Scientist: The target is the CRISPR-associated endoribonuclease Cas2 from a Deltaproteobacteria bacterium.

Target sequence: MEELKTFVFYDIPSDRIRNKVGSICKDYGLERIQFSGFAGSLNRNMREQFFLQLEALIGDHEAKVLILPVCEKDYMQRREIMNIGGEAEELDSPQRHRG

Starting minibinder: QYLRSLSPAQARRAIRALRRALRNGDDREADELAAALQNFVEENLEEAEEGGDVEVRVLIREANEAIRLFMRVMRRRRAQQ

A model of the two together, with the target as the first chain:
């Protein structure tokens, strides 16, 4: 069964639901790419199971969720802008002398 | 993956830094700190729910409070654009 790079983005105000969604993403082997964004390789069965699990967890809570599988050709054409102007600024601590 | 796991001491400092970044309007730093704190909460959630270290439970509560502030600020700024 073919695995596709799958992106997951969400906007969930409830701490409890948002925290559990993030944990579920990690359980499926997805890696965080931003505050409420994850990506990783999932096959079709895993994507269906993941969706059903999120749907059951979220119920009627306020939520926006996008699960986007991307074919290999389109994924290979992805482009990223990462303003990494802070390697020295990140000194292995989130807290700088002033923060 | 762009984020490192935070120790409890790093999480405490990140909470303060996030609040400062929000006051200063440093949205990029706030995004990075919020992501790191959300990751810290997720990595420690199960242990905390099982009655884990008191310091970690307090940090999770404080991190969630800072994250909610972050979310409100970012939503308000987006609505003003």
């Amino acid at each position: 069964m073919e695995e596709l790079k799958t992106f997951v983005f969400y906007d969930i105000p409830s701490d409890r639901i948002r925290n559990k969604v993030g944990s579920i993403c990690k359980d499926y082997g997805l890696e965080r790419i931003q505050f409420s964004g994850f990506a990783g390789s999932l096959n079709r069965n895993m994507r269906e199971q993941f969706f059903l699990q999120l749907e059951a967890l979220i119920g009627d809570h306020e939520a926006k969720v996008l699960i986007l599988p991307v074919c290999e050709k389109d994924y290979m054409q992805r482009r990223e802008i990462m303003n990494i102007g802070g390697e020295a600024e990140e000194l292995d601590s989130p807290q700088r002398h002033r923060g | 993956q762009y984020l490192r796991s935070l120790s409890p001491a790093q999480a405490r400092r990140a909470i303060r830094a996030l609040r400062r970044a929000l006051r200063n309007g440093d949205d990029r730093e706030a995004d990075e700190l919020a992501a790191a704190l959300q990751n810290f909460v997720e990595e420690n959630l199960e242990e905390a729910e099982e009655g884990g270290d008191v310091e970690v439970r307090v940090l999770i509560r404080e991190a969630n409070e800072a994250i909610r502030l972050f979310m409100r600020v970012m939503r308000r700024r987006r609505a003003q654009q």

Colleague: All the structures and binding outcomes here are computed predictions, and none has been measured.

Scientist: What does R13N+E49H+I67F do to the binder?

Colleague: It is predicted to be severely damaging, so the start remains the reference. Originally, binder R13 in helix 1 has no stable contact, E49 in helix 2 grazes target K20, and I67 in helix 3 rests against target F35. Phenylalanine might crowd that spot, but with no reliable bound model, the cause is unclear.

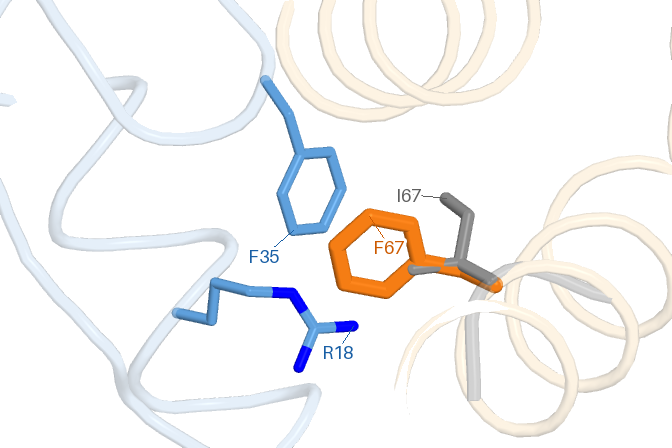
I67F overlaid on the earlier pose near target R18 and F35, with the old side chain gray, the new one orange and target residues blue. The close-ups each come from a single predicted structure, whose polar contacts are dashed; the description keeps to bonds found in a majority of the models.

Scientist: And E49R+R68K?

Colleague: This scores far below the reference and also lacks a dependable pose. Binder R68, in helix 3, originally forms a salt bridge with target D15. Lysine keeps the charge with less reach, while R49 would bring a positive charge near target K20. Either could matter.

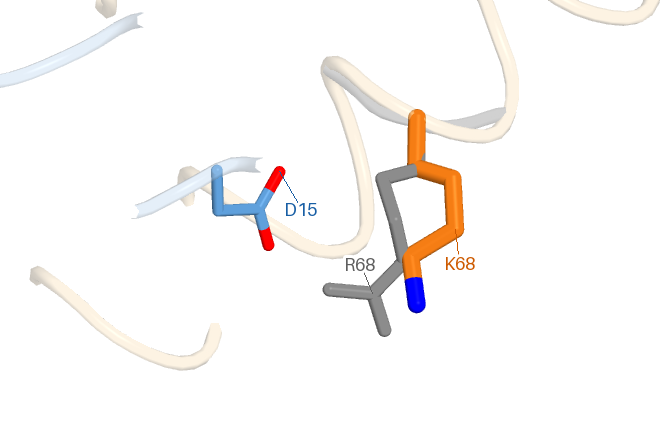
R68K overlaid on the earlier pose beside target D15.

Scientist: How does E29Q+F70M compare?

Colleague: It is predicted to be neutral, and the reference stays. Binder position 29 in helix 2 makes no lasting contact either way. In helix 3, M70 lies against target F35 as F70 does, suggesting that a nonaromatic hydrophobic side chain can serve there.

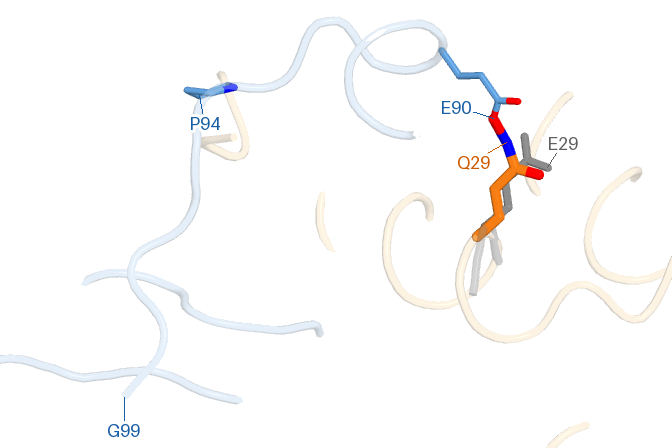
E29Q with target E90, P94 and G99.

Scientist: What about D31Y+L45V, both in helix 2?

Colleague: Predicted binding is much stronger, and this becomes the reference. Binder D31 has no steady partner, whereas Y31 hydrogen-bonds to target Q34 and packs against Q34 and F35. L45 leans on target N19, but the smaller V45 only brushes N19 and S23. The pose shifts, and binder Q38 trades hydrogen bonds with target R18 and N19 for ones with R32 and S36. The added aromatic contact plausibly helps, though the substitutions cannot be credited separately.

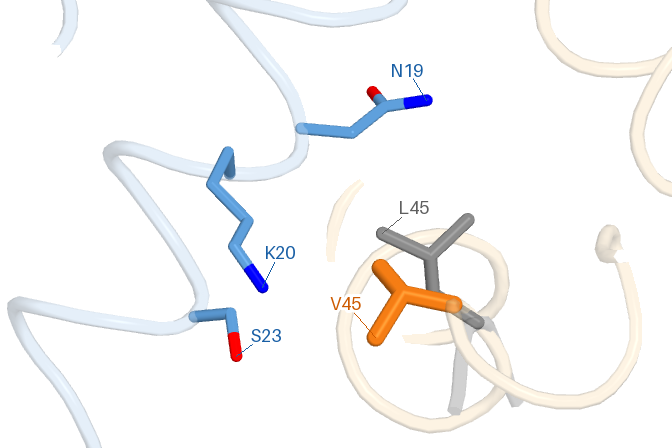
L45V with target N19, K20 and S23.

Scientist: Building on that, what does L3N+D27Y+V41A give?

Colleague: It is predicted to be advantageous and takes over as the reference. In the binder's N-terminal loop, L3 has no stable contact by now, while N3 hydrogen-bonds to the backbone of target R32. In helix 2, Y27 settles against target G85, which D27 does not, and A41 retains little of V41's contact with target N19. The pose moves again, letting binder Y31 bond to the target's F35 backbone and touch I84. The gain may come from better anchoring around these target loops.

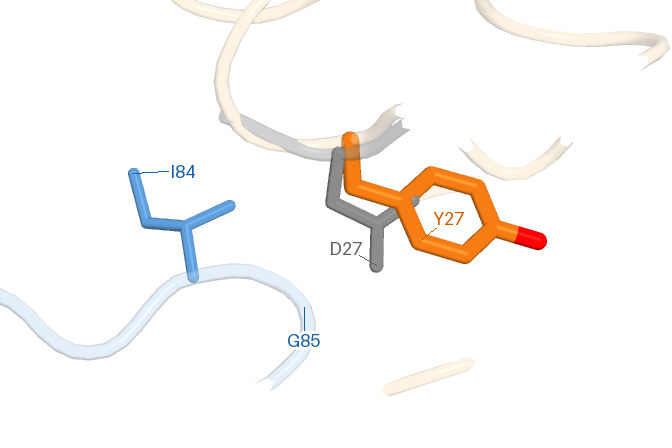
D27Y near target I84 and G85, with the old binder overlaid on the new pose.

Scientist: What happens with E42M+E49M?

Colleague: The pair is predicted to be strongly deleterious. In the reference, these helix 2 glutamates form salt bridges, E42 with target K26 and R32, and E49 with target K20. M42 still fits against that surface and reaches target F38, and M49 touches target R16, but the bridges are gone. Hydrophobic contact seems a poor replacement for charge pairing on this basic patch.

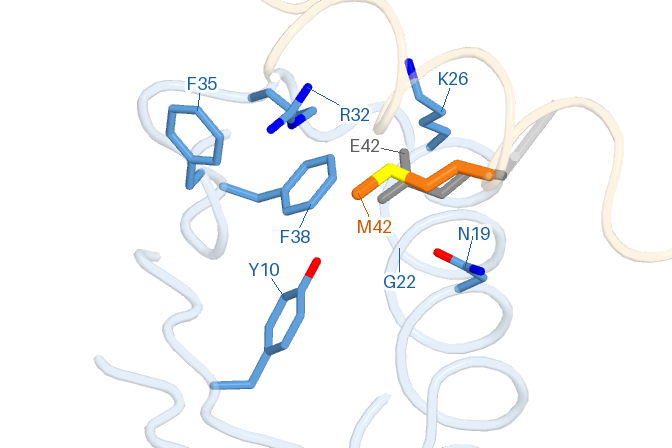
E42M among target N19, G22, K26, R32 and F38.

Scientist: And E49Q+F70D?

Colleague: That design scores far below the reference. Binder Q49 resembles glutamate in shape but is uncharged, and the salt bridge with target K20 fades to a glancing contact. D70 nearly loses touch with target F35, which binder F70 covers. An ion pair and a hydrophobic contact go together, so either may be responsible.

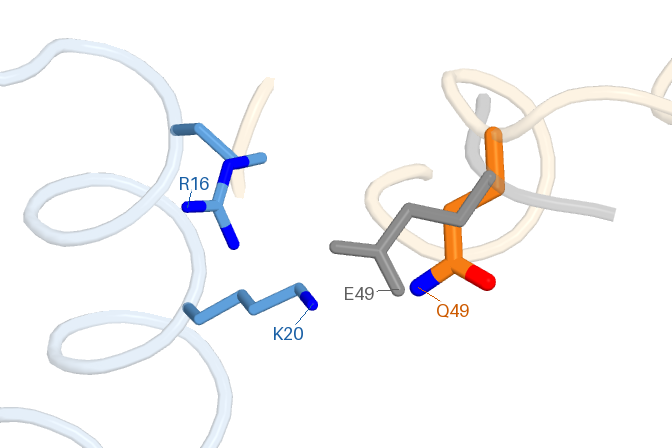
E49Q with target R16 and K20.

Scientist: How does Q38L+R75K fare?

Colleague: Predicted binding is weaker. In this reference, binder Q38 in helix 2 again hydrogen-bonds to target R18 and N19. Leucine preserves its packing against target R32 and F35 but cannot make those bonds. In helix 3, R75 only skims target D11 and K75 has no steady contact, so the lost amide is the likelier cause.

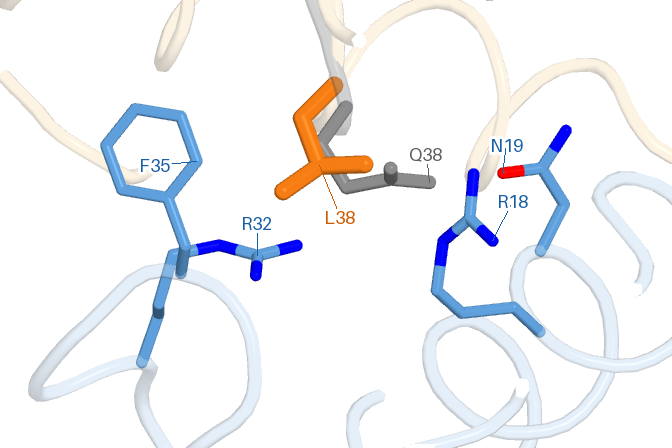
Q38L with target R18, N19, R32 and F35.

Scientist: What about Y27R+E32K?

Colleague: It is predicted to be tolerated, with no real gain, so the reference holds. Binder R27 keeps tyrosine's contact with target G85 and adds a hydrogen bond to the target's I84 backbone in a shifted pose. Position 27 apparently need not be aromatic. Binder position 32, also in helix 2, has no stable partner with either charge.

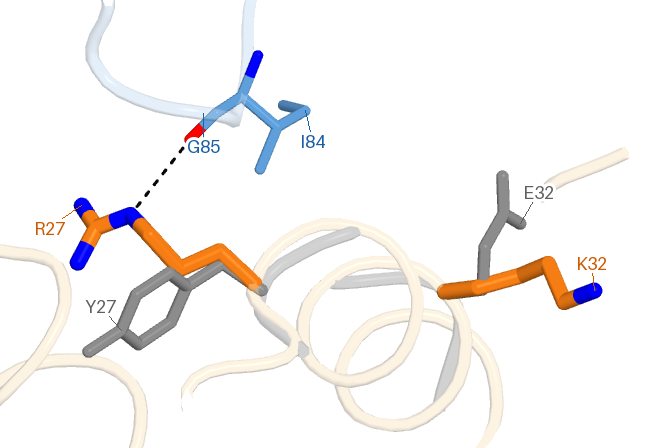
Y27R+E32K near target I84 and G85, with the old binder overlaid on the new pose.

Scientist: What is the effect of Y2E+R4E+N64F?

Colleague: Predicted binding is far weaker. Binder Y2 spreads across target R32, I33, Q34 and M82, whereas E2 holds none of them, and neighbouring N3 loses its backbone bond. Binder position 4 makes no steady contact before or after. In helix 3, F64 lies against target D15 and N19 but lacks N64's hydrogen bond to N19. Both the released loop and that missing bond could contribute.

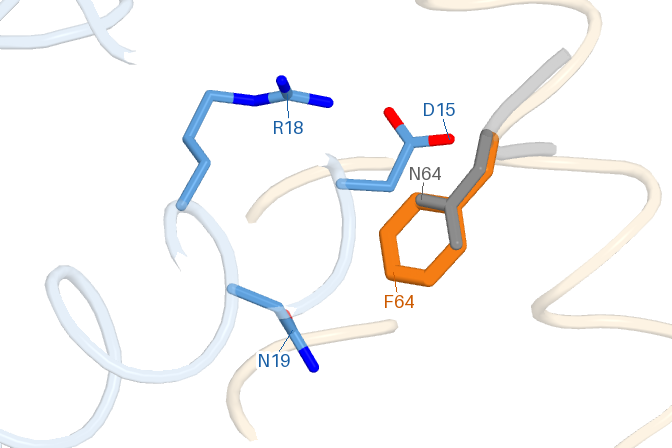
N64F with target D15, R18 and N19.

Scientist: And Y31F+R75S?

Colleague: This is predicted to be highly damaging. Without the hydroxyl, binder F31 cannot bond to the backbone of target F35, and it packs only against target I84. Binder N3 also lets go of target R32. S75 gives up just a marginal contact with target D11, which points to the hydroxyl without isolating it.

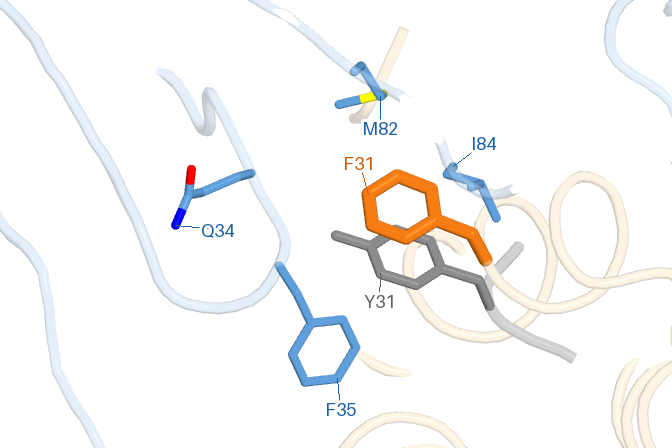
Y31F with target Q34, F35, M82 and I84.

Scientist: How about A34F+A41H+E42Y, all in helix 2?

Colleague: It scores far below the reference, and no trustworthy pose emerges. In the reference, binder A34 sits against target F35 and A41 just reaches target N19. Rings there might not fit, and Y42 lacks the charge that pairs with target K26 and R32. Those explanations remain guesses.

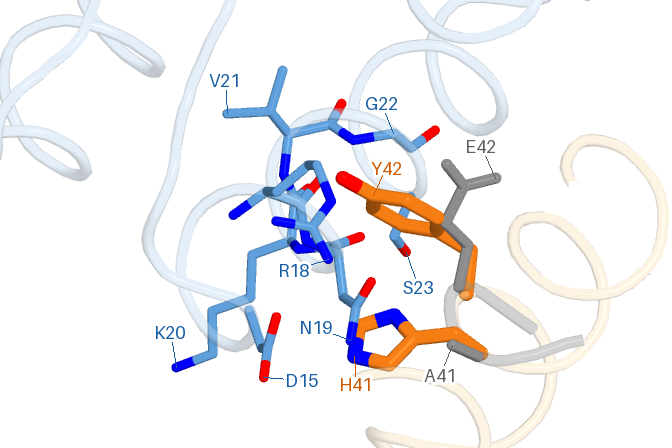
E42Y+A41H overlaid on the earlier pose near target R18, N19, G22 and S23.

Scientist: What does Y31H+E32K+N64H do?

Colleague: It is predicted to be deleterious. Binder H31 packs against target Q34, F35 and I84 but misses tyrosine's bond to the F35 backbone, perhaps because it is shorter. H64 preserves asparagine's contacts with target D15 and N19, and K32 again has no steady partner. Suspicion falls on position 31, although binder N39 and E43 also lose bonds to target R32 and K26, respectively.

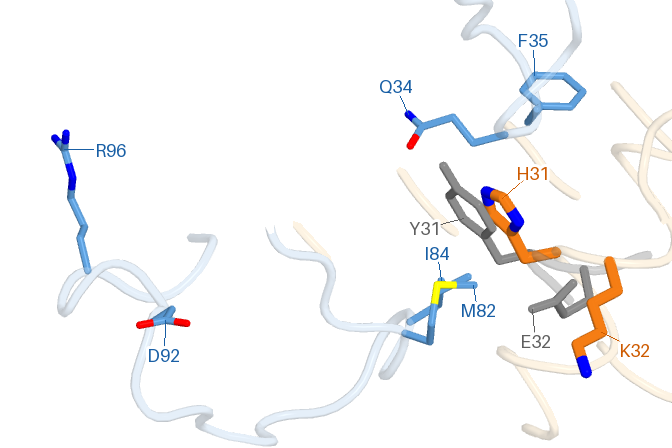
Y31H+E32K with target Q34, F35, I84, D92 and R96.

Scientist: And N39H+E49Y?

Colleague: Predicted binding is much weaker. Binder N39 in helix 2 hydrogen-bonds to target K26 and R32, while H39 holds only K26. Y49 rests on target R16 in place of the salt bridge to K20. The pose shifts, and although binder E50 picks up target K20, binder Y2 loses packing and R68 nears the like-charged target R18. The polar network seems sensitive to these bulkier replacements.

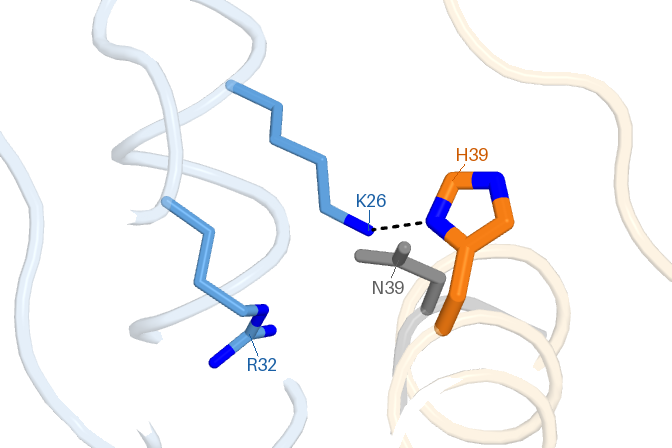
N39H with target K26 and R32.

Scientist: Where does Y2H+E32K+I67R land?

Colleague: It scores far below the reference. Binder H2 keeps none of tyrosine's contacts, and K32 still has no lasting partner. R67 abandons isoleucine's contact with target F35 and sits against target R18, where repulsion is likely. In the shifted pose, binder N3 and Y31 lose their bonds to the target backbone. Either position 2 or 67 could drive the drop.

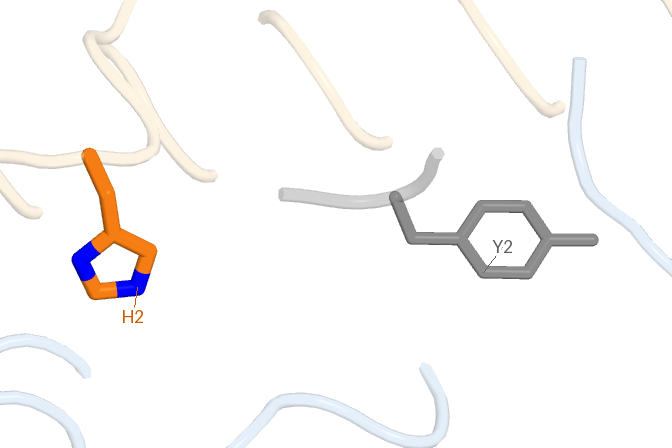
Y2H with the old binder overlaid on the new pose and no target residue close enough to draw.

Scientist: What about R28K+E49D?

Colleague: The pair is predicted to be neutral, leaving the reference in place. In helix 2, binder R28 grazes target I84 and L91, while K28 forms a salt bridge with target E89, to no evident net benefit. D49 preserves the bridge to target K20, suggesting that charge matters more than length there.

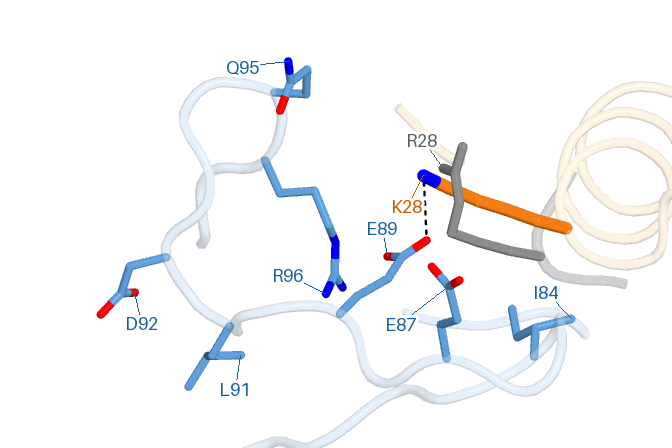
R28K with target I84, E89 and L91.

Scientist: Which design is best overall?

Colleague: The one carrying L3N+D27Y+D31Y+V41A+L45V, which scores far above the start and has a confidently predicted interface.

Final sequence: QYNRSLSPAQARRAIRALRRALRNGDYREAYELAAALQNFAEENVEEAEEGGDVEVRVLIREANEAIRLFMRVMRRRRAQQ

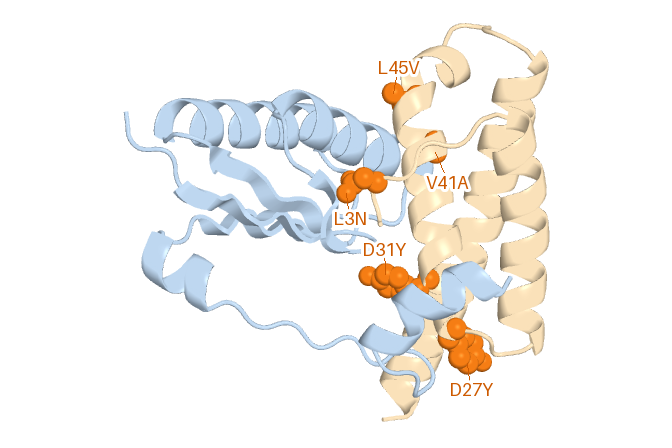
The final complex, with the target pale blue, the binder pale orange and side chains that differ from the start as orange spheres.

Scientist: So what does this target want from a binder?

Colleague: The predictions favor hydrophobic cover for target F35, supplied by binder A34, I67, M71 and phenylalanine or methionine at 70. They favor tyrosine at binder 31, whose hydroxyl reaches the target backbone, and Y2 with N3 against the target strand around R32. At binder 27, tyrosine or arginine suits target G85.

Along the target's basic face, they favor acids at binder 42 and 49, facing target K26, R32 and K20. Hydrogen-bonding side chains belong between and beside them: binder Q38, N39 and N64, with R68 pairing with target D15. The best design also keeps binder 41 and 45 small.

The predictions argue against removing those acids or either tyrosine at 2 and 31, putting charge at binder 67 or 70, and adding bulk at 34 or 41. Because substitutions always come in groups, each single-position preference is an inference.